The target is a YciI family protein from Pseudonocardia.

Target sequence: MEFVLTIVGDDDAYRALDEETGKEMYAGHIAFMDEAKAAGVAIPYSAELAPPSTARTLGADGTVTDGPFAETKEQLGGFYVLEVGTIDEAVEWARKIPLLPSDRIEVRPAK

Starting antibody Fv, numbered sequentially along each chain: VH: QVQLQESGPGLVAPSQSLSITCTVSGFSLRKNDVNWVRQPPGKGLEWLGMIFSSGGTSYNSALKSRLSISKDNSKSQVFLKMNSLHTDDTARYYCARQTVVGMDYWGQGTTLTVSS VL: DIVLTQSPASLSASVGETVTITCRASGNVYRLLAWYQQKQGKSPQLLVYSASKLADGVPSRFSGSGSGTQYSLKINSLQPEDFGSYYCQHSRGIPATFGGGTKLEIK

The predicted pose of the binder on its target:
């Protein structure tokens, strides 16, 4: 069963990380993916998104505005698609992902 | 100028509920996260939880069943509520602004004494 | 949950000495670690963030270092105003826990 792990956080805080801390965080994401592979847990897709300022939002009336849908600091930063048996298993895997203090992960089953 | 200030009841009886208000100025609650931290007399710091700019919350797992954090963006106020108080909840309660990795501005704290 | 172990729990030192306080994490915190100073009767103040970056206004005699599970705060040439309590805090995930603290006392 596929679960989407959506990483939501403050993109400005993430961009403000010093180089050393940013490299450690990136290595932590790689370690997460390697650990899943070693355990036979598939990650069919994942992506780190470009800054929220590069987004465009299409409204129901057909208008396009610059920027992300949400007007808060907390923005979609990336995601993983994870293949496990239950949502509790997906949450336990999500715990391994390195997060900034302002980050959260929403775990939702795909249909 | 960034400032946070806590206000609360000071003295509360056991089993009652606590409500503490953090009033902030110099920054927007729409754009910043705020933490709650407490310190029992003569002891260390204990993180209680935080409220994100979006209004989402996260709590210390040991206290989660008794805690509620909320805010009013237009009044620049963050609220901490705690139910079923014990004498062990006697502490100084702080609110603090989250920065990238740490908490860069703290209030002066307000003391809560839980005593009969 | 990641547990932070600070050592020493207390330390006596003289003005002009150099001291080192350590913080060991039970798991990798990816340099998402901060140090705070708390003087008696005062609120904590941020000293170091991201393991080694000094907060604004912090004297250069303070330095933080470390990665992975091992971090330290070094105070060169102690001044009278440096005595107080020091706490590390990780910000890797939730809960964001504090170390038990280190009390730095004048000898």
């Amino acid at each position: 069963m596929e679960f989407v792990l959506t990483i939501v956080g403050d993109d400005d805080a993430y961009r403000a990380l010093d180089e050393e801390t940013g490299k450690e965080m990136y290595a932590g994401h790689i370690a997460f993916m390697d650990e899943a592979k070693a355990a036979g847990v598939a990650i069919p897709y994942s992506a780190e998104l470009a800054p929220p300022s590069t987004a465009r939002t299409l409204g129901a009336d057909g208008t396009v505005t610059d920027g992300p849908f949400a007007e808060t600091k907390e923005q979609l930063g990336g995601f993983y698609v994870l293949e496990v048996g239950t949502i509790d298993e997906a949450v336990e895997w999500a715990r391994k992902i390195p997060l900034l203090p302002s980050d959260r992960i929403e775990v939702r089953p795909a249909k | 100028q960034v400032q946070l200030q806590e206000s609360g009841p000071g003295l509360v009886a056991p089993s009652q509920s606590l409500s503490i208000t953090c009033t902030v100025s110099g920054f927007s609650l729409r754009k910043n996260d705020v933490n709650w931290v407490r310190q029992p007399p003569g002891k260390g710091l204990e993180w209680l939880g935080m409220i994100f700019s979006s209004g989402g919350t996260s709590y210390n797992s040991a206290l989660k069943s008794r805690l509620s954090i909320s805010k009013d963006n237009s009044k620049s106020q963050v609220f901490l509520k705690m139910n079923s108080l014990h004498t062990d909840d006697t502490a100084r309660y702080y609110c603090a602004r989250q920065t990238v990795v740490g908490m860069d501005y703290w209030g002066q704290g307000t003391t809560l004494t839980v005593s009969s | 949950d990641i547990v932070l172990t600070q050592s020493p729990a207390s330390l006596s030192a003289s003005v002009g000495e150099t001291v080192t306080i350590t913080c060991r994490a039970s798991g990798n915190v990816y340099r998402l670690l901060a140090w705070y100073q708390q003087k008696q009767g005062k609120s904590p103040q941020l000293l170091v963030y991201s393991a080694s970056k000094l907060a604004d206004g912090v004297p250069s005699r303070f330095s933080g270092s470390g990665s992975g599970t091992q971090y330290s705060l070094k105070i060169n040439s102690l001044q009278p105003e440096d005595f107080g309590s020091y706490y590390c805090q990780h910000s890797r995930g939730i809960p964001a826990t504090f170390g038990g603290g280190t009390k730095l006392e004048i000898k």

All structures and changes in binding described here come from computation, with nothing measured in the lab.

Step 1 tries VL S91R+R92K on the starting design, our initial template. VL S91 packs against target P101, and VL R92 hydrogen-bonds to the backbone of target R95 and K96. The modelled interface deteriorates sharply, with no reliable binding pose. Arginine may be too large beside the proline, and lysine keeps the charge but lacks arginine's spread of hydrogen-bond donors.

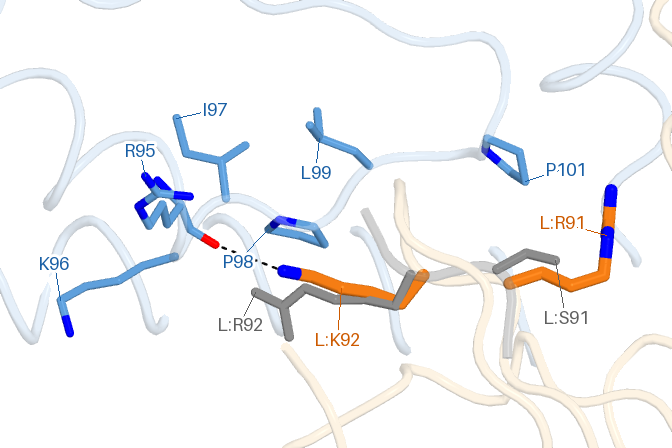
VL S91R+R92K near target R95, K96 and P101, with old side chains gray, new ones orange and target residues blue. Throughout, dashed lines are the polar contacts of just the one model drawn; the discussion ignores those that don't recur across predictions.

Step 2 is VH R30T+K31E+Q98F. VH R30 has no consistent contact, K31 rests against target K73, and Q98 against target P101. The combination is predicted to destabilize the complex. VH T30 grazes target K73, VH E31 bonds to it through its own backbone, and VH F98 still meets the proline. Some packing is gained elsewhere, but hydrogen bonds from VH S54 to target R104 and from VL R92 to target K96 disappear, which may contribute.

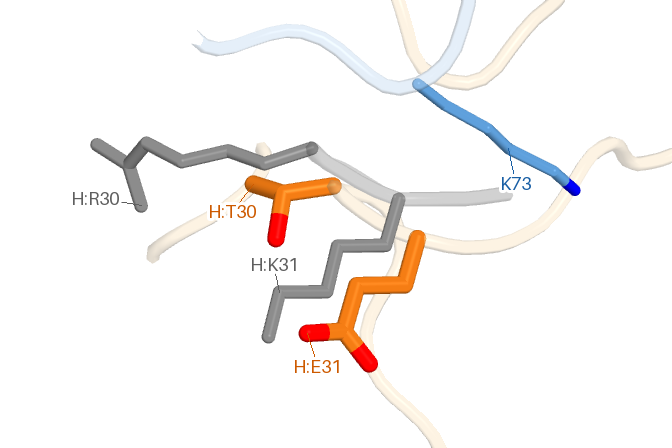
VH R30T+K31E beside target K73.

Step 3 pairs VH S53W with VL R92I. The serine only brushes target K73 and E74, while the arginine bonds to the backbone of target R95 and K96. The modelled interface deteriorates, and the antibody's placement becomes uncertain. An isoleucine side chain cannot make those bonds, though the bulky tryptophan could also be responsible.

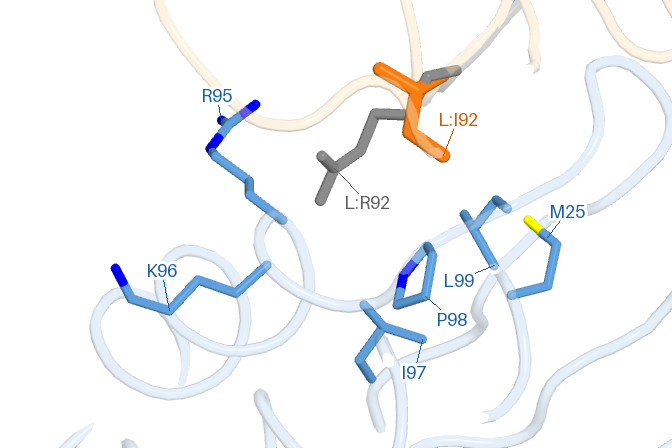
VL R92I and the target stretch from R95 to L99.

In step 4, VH D33N+M50V+V100Y alters an aspartate near the like-charged target E74, a methionine grazing target P101, and a valine packed against target A13. A large destabilization is predicted, with no dependable pose to inspect. Removing charge repulsion looks reasonable, so I suspect crowding by tyrosine or the shorter reach of valine.

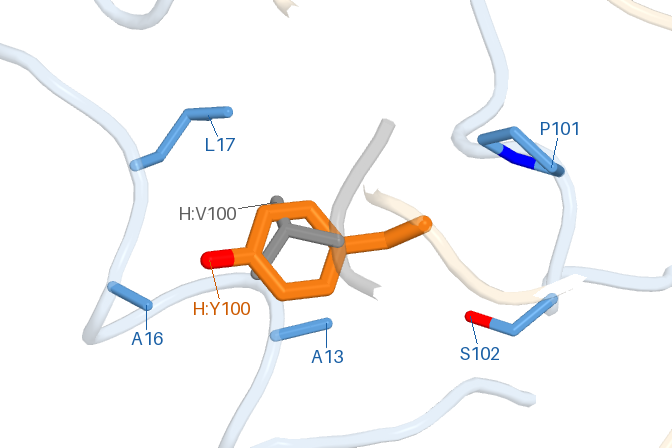
VH V100Y among target A13, A16 and L17.

Step 5 combines VH F52Y with VL L32R+R92H. VH F52 lies against target S102 and R104, VL L32 against target M25 and L100, and VL R92 supplies its backbone bonds. Here the modelled interface deteriorates badly and no convincing pose emerges. Putting a charge against methionine and leucine is probably costly, and histidine may not reach the backbone.

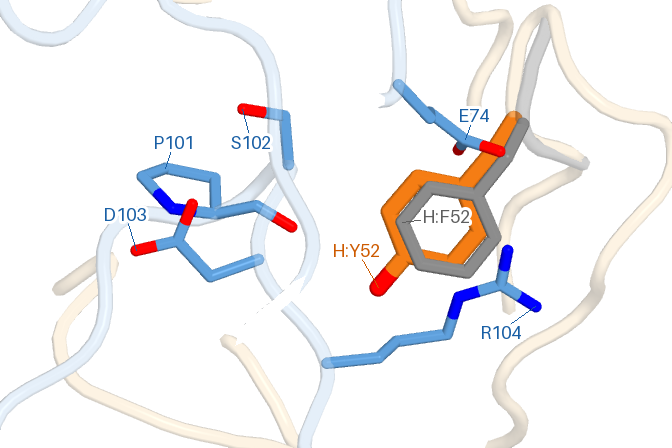
VH F52Y, overlaid on the template's pose, near target P101, S102 and R104.

Step 6, VL Y30N+L32M, changes the tyrosine covering target E24, G28 and P98 and the leucine beside target M25 and L100. The pair is predicted to destabilize the complex strongly, leaving the pose unresolved. Methionine stays hydrophobic, so losing the broad aromatic face seems the likelier cause.

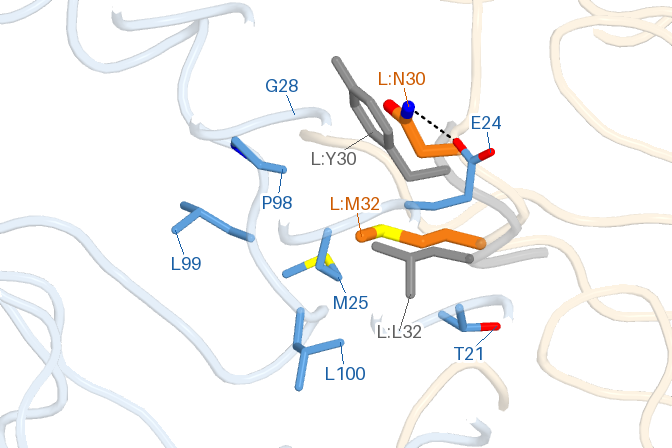
VL Y30N+L32M with target E24, M25, G28, P98 and L100.

Step 7 makes VH S54G and VL Y30F. The serine hydrogen-bonds to target E74 and R104, and the tyrosine covers target E24, G28 and P98. The modelled interface is essentially unchanged, and the template stays. VL F30 covers the same residues, while VH G54 bonds to target E74 through its backbone. Neither hydroxyl appears essential.

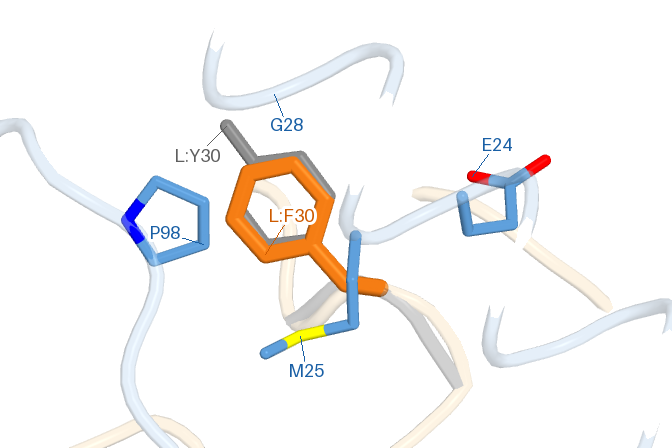
VL Y30F against target E24, G28 and P98.

Step 8 takes VH S53P with VL Y30T+S50Y. VH S53 lightly touches target K73 and E74, VL S50 skims target D18 and T21, and VL Y30 makes the ring contacts just described. The modelled interface deteriorates severely, without a trustworthy pose. The ring is missing again, but proline could also distort its loop, and the new tyrosine may lack room.

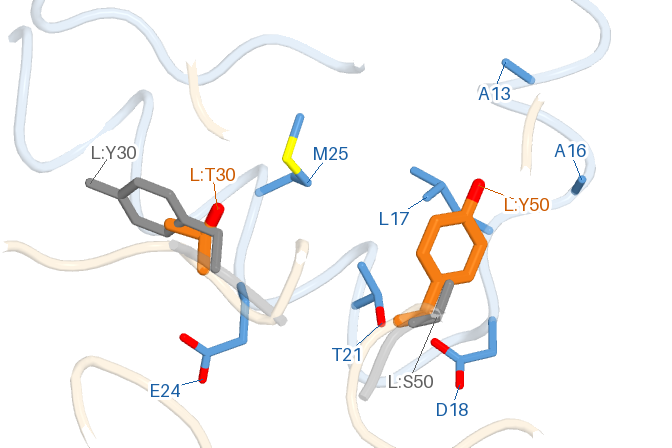
VL Y30T+S50Y along target D18, T21, E24 and M25.

Step 9 is VH V101T with VL A96L. The valine just reaches target L17 and P101, and the alanine has no regular partner. This is predicted to stabilize the complex, and both edits enter the template. VH T101 only skims target L17, but VL L96 now packs against target P101, plausibly filling a gap. VH F52 also reaches that proline as VH Q98 withdraws. VL Y30 and L32 gain target M25 and T21, respectively. VH D33 no longer sits close to target E74, and VH S54 loses its bond to target R104. The leucine is the natural explanation, although it is never added alone.

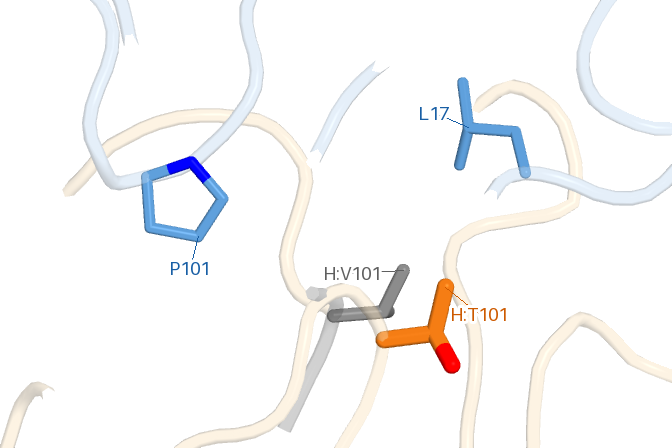
VH V101T near target L17 and P101.

Step 10 applies VH S54K and VL R31Y+I94Y to the new template. VH S54 bonds to target E74, VL R31 lies along target E20, T21 and E24, and VL I94 contacts target P101. The prediction is a major destabilization with no settled pose. Tyrosine at VL 31 gives up a positive charge facing acidic residues, and the other tyrosine may crowd the proline.

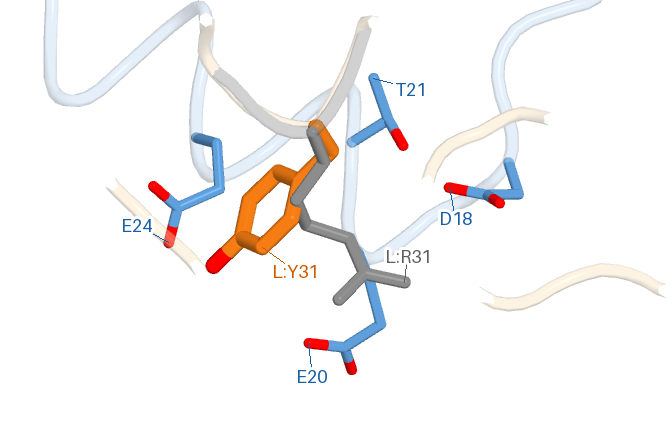
VL R31Y, placed on the template's pose, facing target D18, E20, T21 and E24.

Step 11 introduces VH S54R and VL S91G+G93K. The serines contact target E74 and P101, respectively, and VL G93 forms a backbone-to-backbone hydrogen bond with target L99. Again the modelled interface deteriorates greatly and cannot be placed reliably. Such a close backbone approach may require glycine. Arginine at VH 54 could also be repelled by target R104, despite the nearby glutamate.

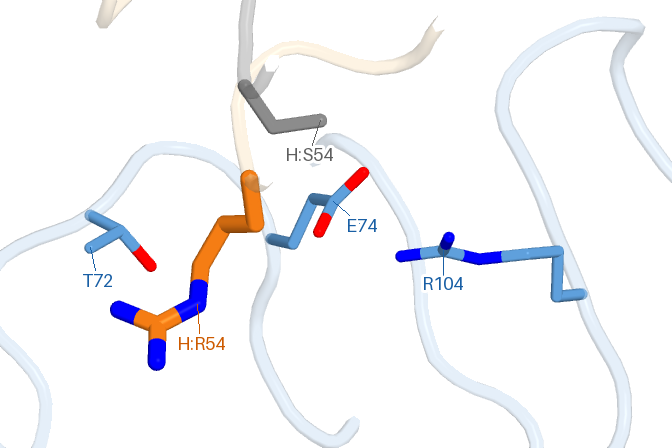
VH S54R near target T72, E74 and R104.

Step 12 joins VH S54N and VL K53H, at residues that bond to target E74 and lean on target D18, respectively. Predicted stability hardly moves, so neither is kept. Asparagine preserves the hydrogen bond and histidine the packing, suggesting that VL 53 does not need a full positive charge.

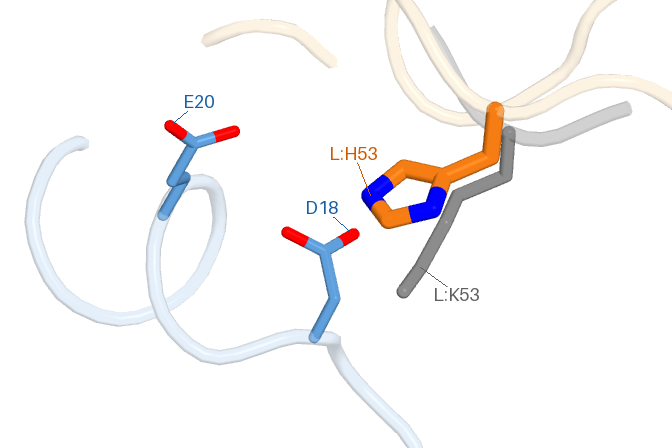
VL K53H beside target D18 and E20.

Step 13 is VH R30S+K31D with VL I94T. VH R30 has no lasting contact, the backbone of VH K31 bonds to target K73, and VL I94 packs against target P101. The modelled interface improves, and all three edits join the template. VH S30 grazes target K73, while VH D31 and VL T94 retain their predecessors' contacts, so the contacts explain little. Less positive charge near the target lysine may help. Step 2 made a similar charge change and lost ground, however, so the particular side chains or the accompanying edits probably matter.

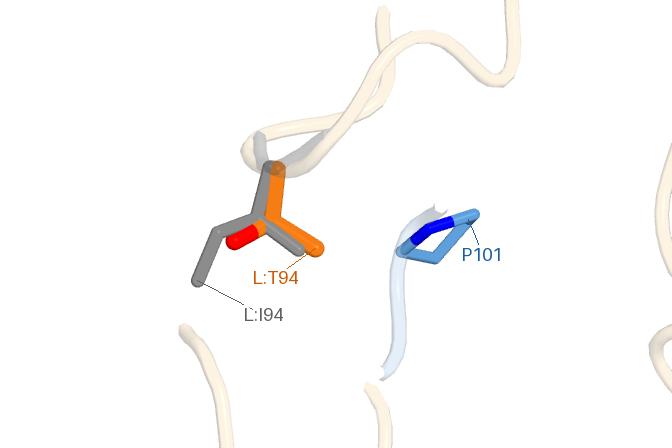
VL I94T next to target P101.

Step 14, VL G93S+L96N, replaces the glycine bonded to target L99 and the leucine against target P101. It is predicted to destabilize the complex substantially. Neither new residue holds a steady contact, and VH M50 and F52 also leave the proline. VH Q98 returns to it and polar contacts form with target D18 and R104, apparently too little to offset the lost backbone bond and hydrophobic packing.

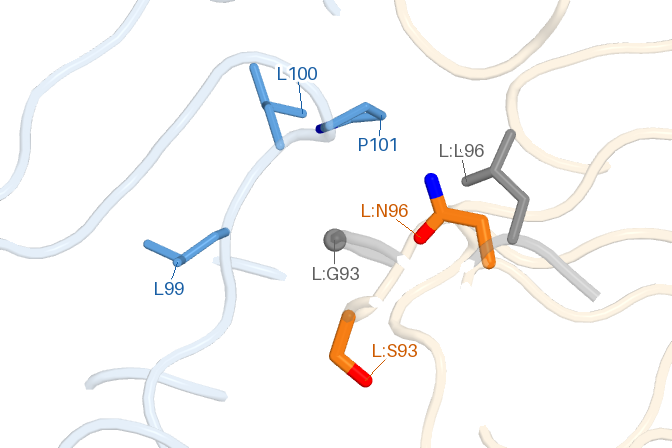
VL G93S+L96N beside target L99, L100 and P101.

Step 15 makes VH S53Y and VL S91Y, where the serines graze target K73 and pack against target P101, respectively. The modelled interface deteriorates markedly. VH Y53 packs against target K73 and bonds to the backbone of target E74, and VL Y91 still touches the proline. Yet VH M50 loses target P101 and VH V100 loses target L100, as though the added bulk pushes this loop out of place.

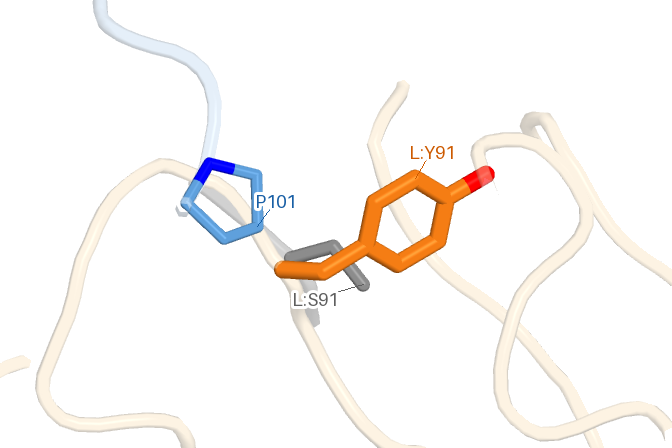
VL S91Y against target P101.

Step 16 tries VL Y30L+S50Y+L96I. In the template, VL Y30 covers target E24, M25, G28 and P98, VL S50 bonds to target D18, and VL L96 meets target P101. A steep drop in stability is predicted. VL I96 keeps its contact, and VL Y50 packs against target L17, D18 and T21 while bonding to the backbone of target A16. But VL L30 misses target M25 and G28, VL L32 loses target M25, and VL R31 loses its salt bridge to target E20. The fit along this helix seems to matter more than the new contacts.

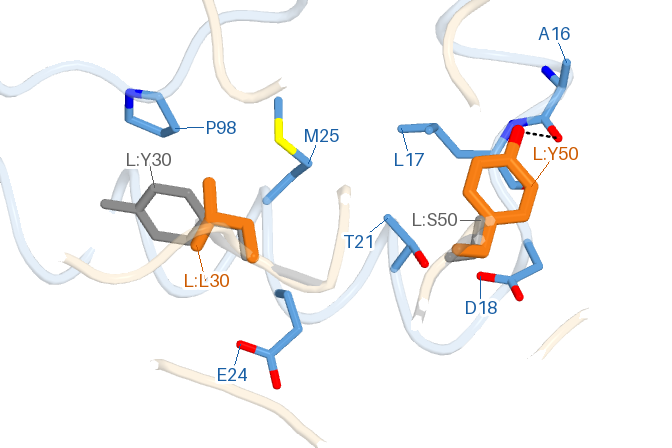
VL Y30L+S50Y near target A16, D18, T21, E24 and P98.

Step 17 is VH S54N+Q98H+T99I. VH S54 packs against and bonds to target E74, VH Q98 skims target P101, and VH T99 has no stable contact. The modelled interface holds about level, and the template is retained. Each replacement behaves like its predecessor, though VH D31 loses its bond to target K73. These positions appear to have some latitude.

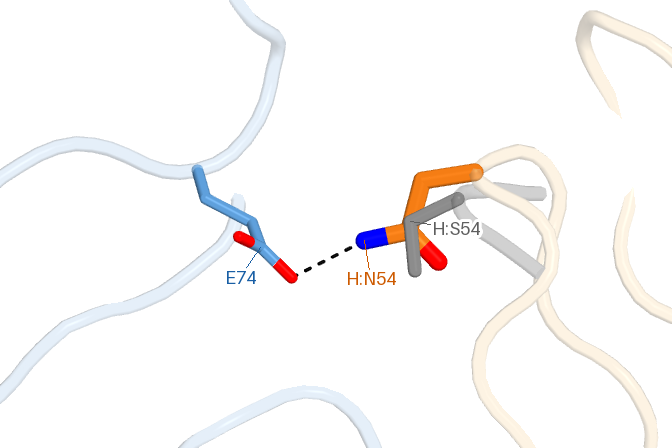
VH S54N beside target E74.

The best design is the template from step 13, carrying VH R30S+K31D+V101T and VL I94T+A96L. Its modelled interface is greatly improved over the start, though confidence in that interface is only moderate.

Final sequence: VH: QVQLQESGPGLVAPSQSLSITCTVSGFSLSDNDVNWVRQPPGKGLEWLGMIFSSGGTSYNSALKSRLSISKDNSKSQVFLKMNSLHTDDTARYYCARQTVTGMDYWGQGTTLTVSS VL: DIVLTQSPASLSASVGETVTITCRASGNVYRLLAWYQQKQGKSPQLLVYSASKLADGVPSRFSGSGSGTQYSLKINSLQPEDFGSYYCQHSRGTPLTFGGGTKLEIK

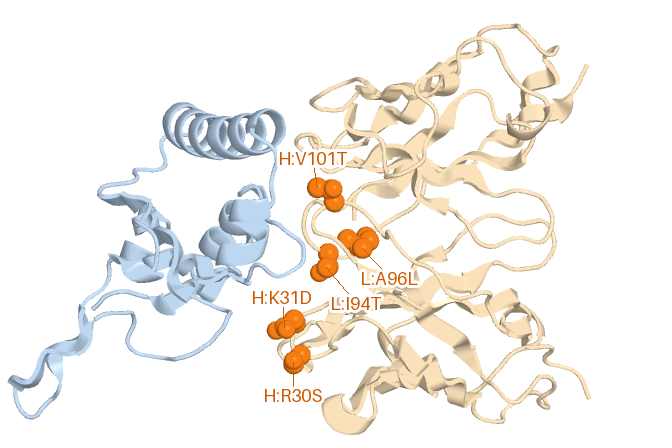
The final complex, with the target pale blue, the binder pale orange and side chains that differ from the start as orange spheres.

For this target, the predictions favor a close fit around its loop from I97 to S102. Surround target P101 with hydrophobic side chains at VH M50, VH F52 and VL L96, plus the compact VL S91 and T94. Keep VL G93 for the backbone bond to target L99, and VL R92 for bonds to the backbone of target R95, K96 and I97.

Along the neighboring helix, the predictions favor an aromatic ring at VL 30, leucine at VL 32 against target M25 and L100, and arginine at VL 31 opposite target E20. VH V100 covers target A13, L17 and L100. Near target K73 and E74, the preferred design has VH S30 and D31, while VH 54 accepts serine, asparagine or glycine.

Avoid large residues at VH 53, VL 50 and VL 91, long positive ones at VH 54, and loss of the ring at VL 30. Each appears only in designs predicted to be less stable, but always alongside other edits, so the individual blame remains an inference.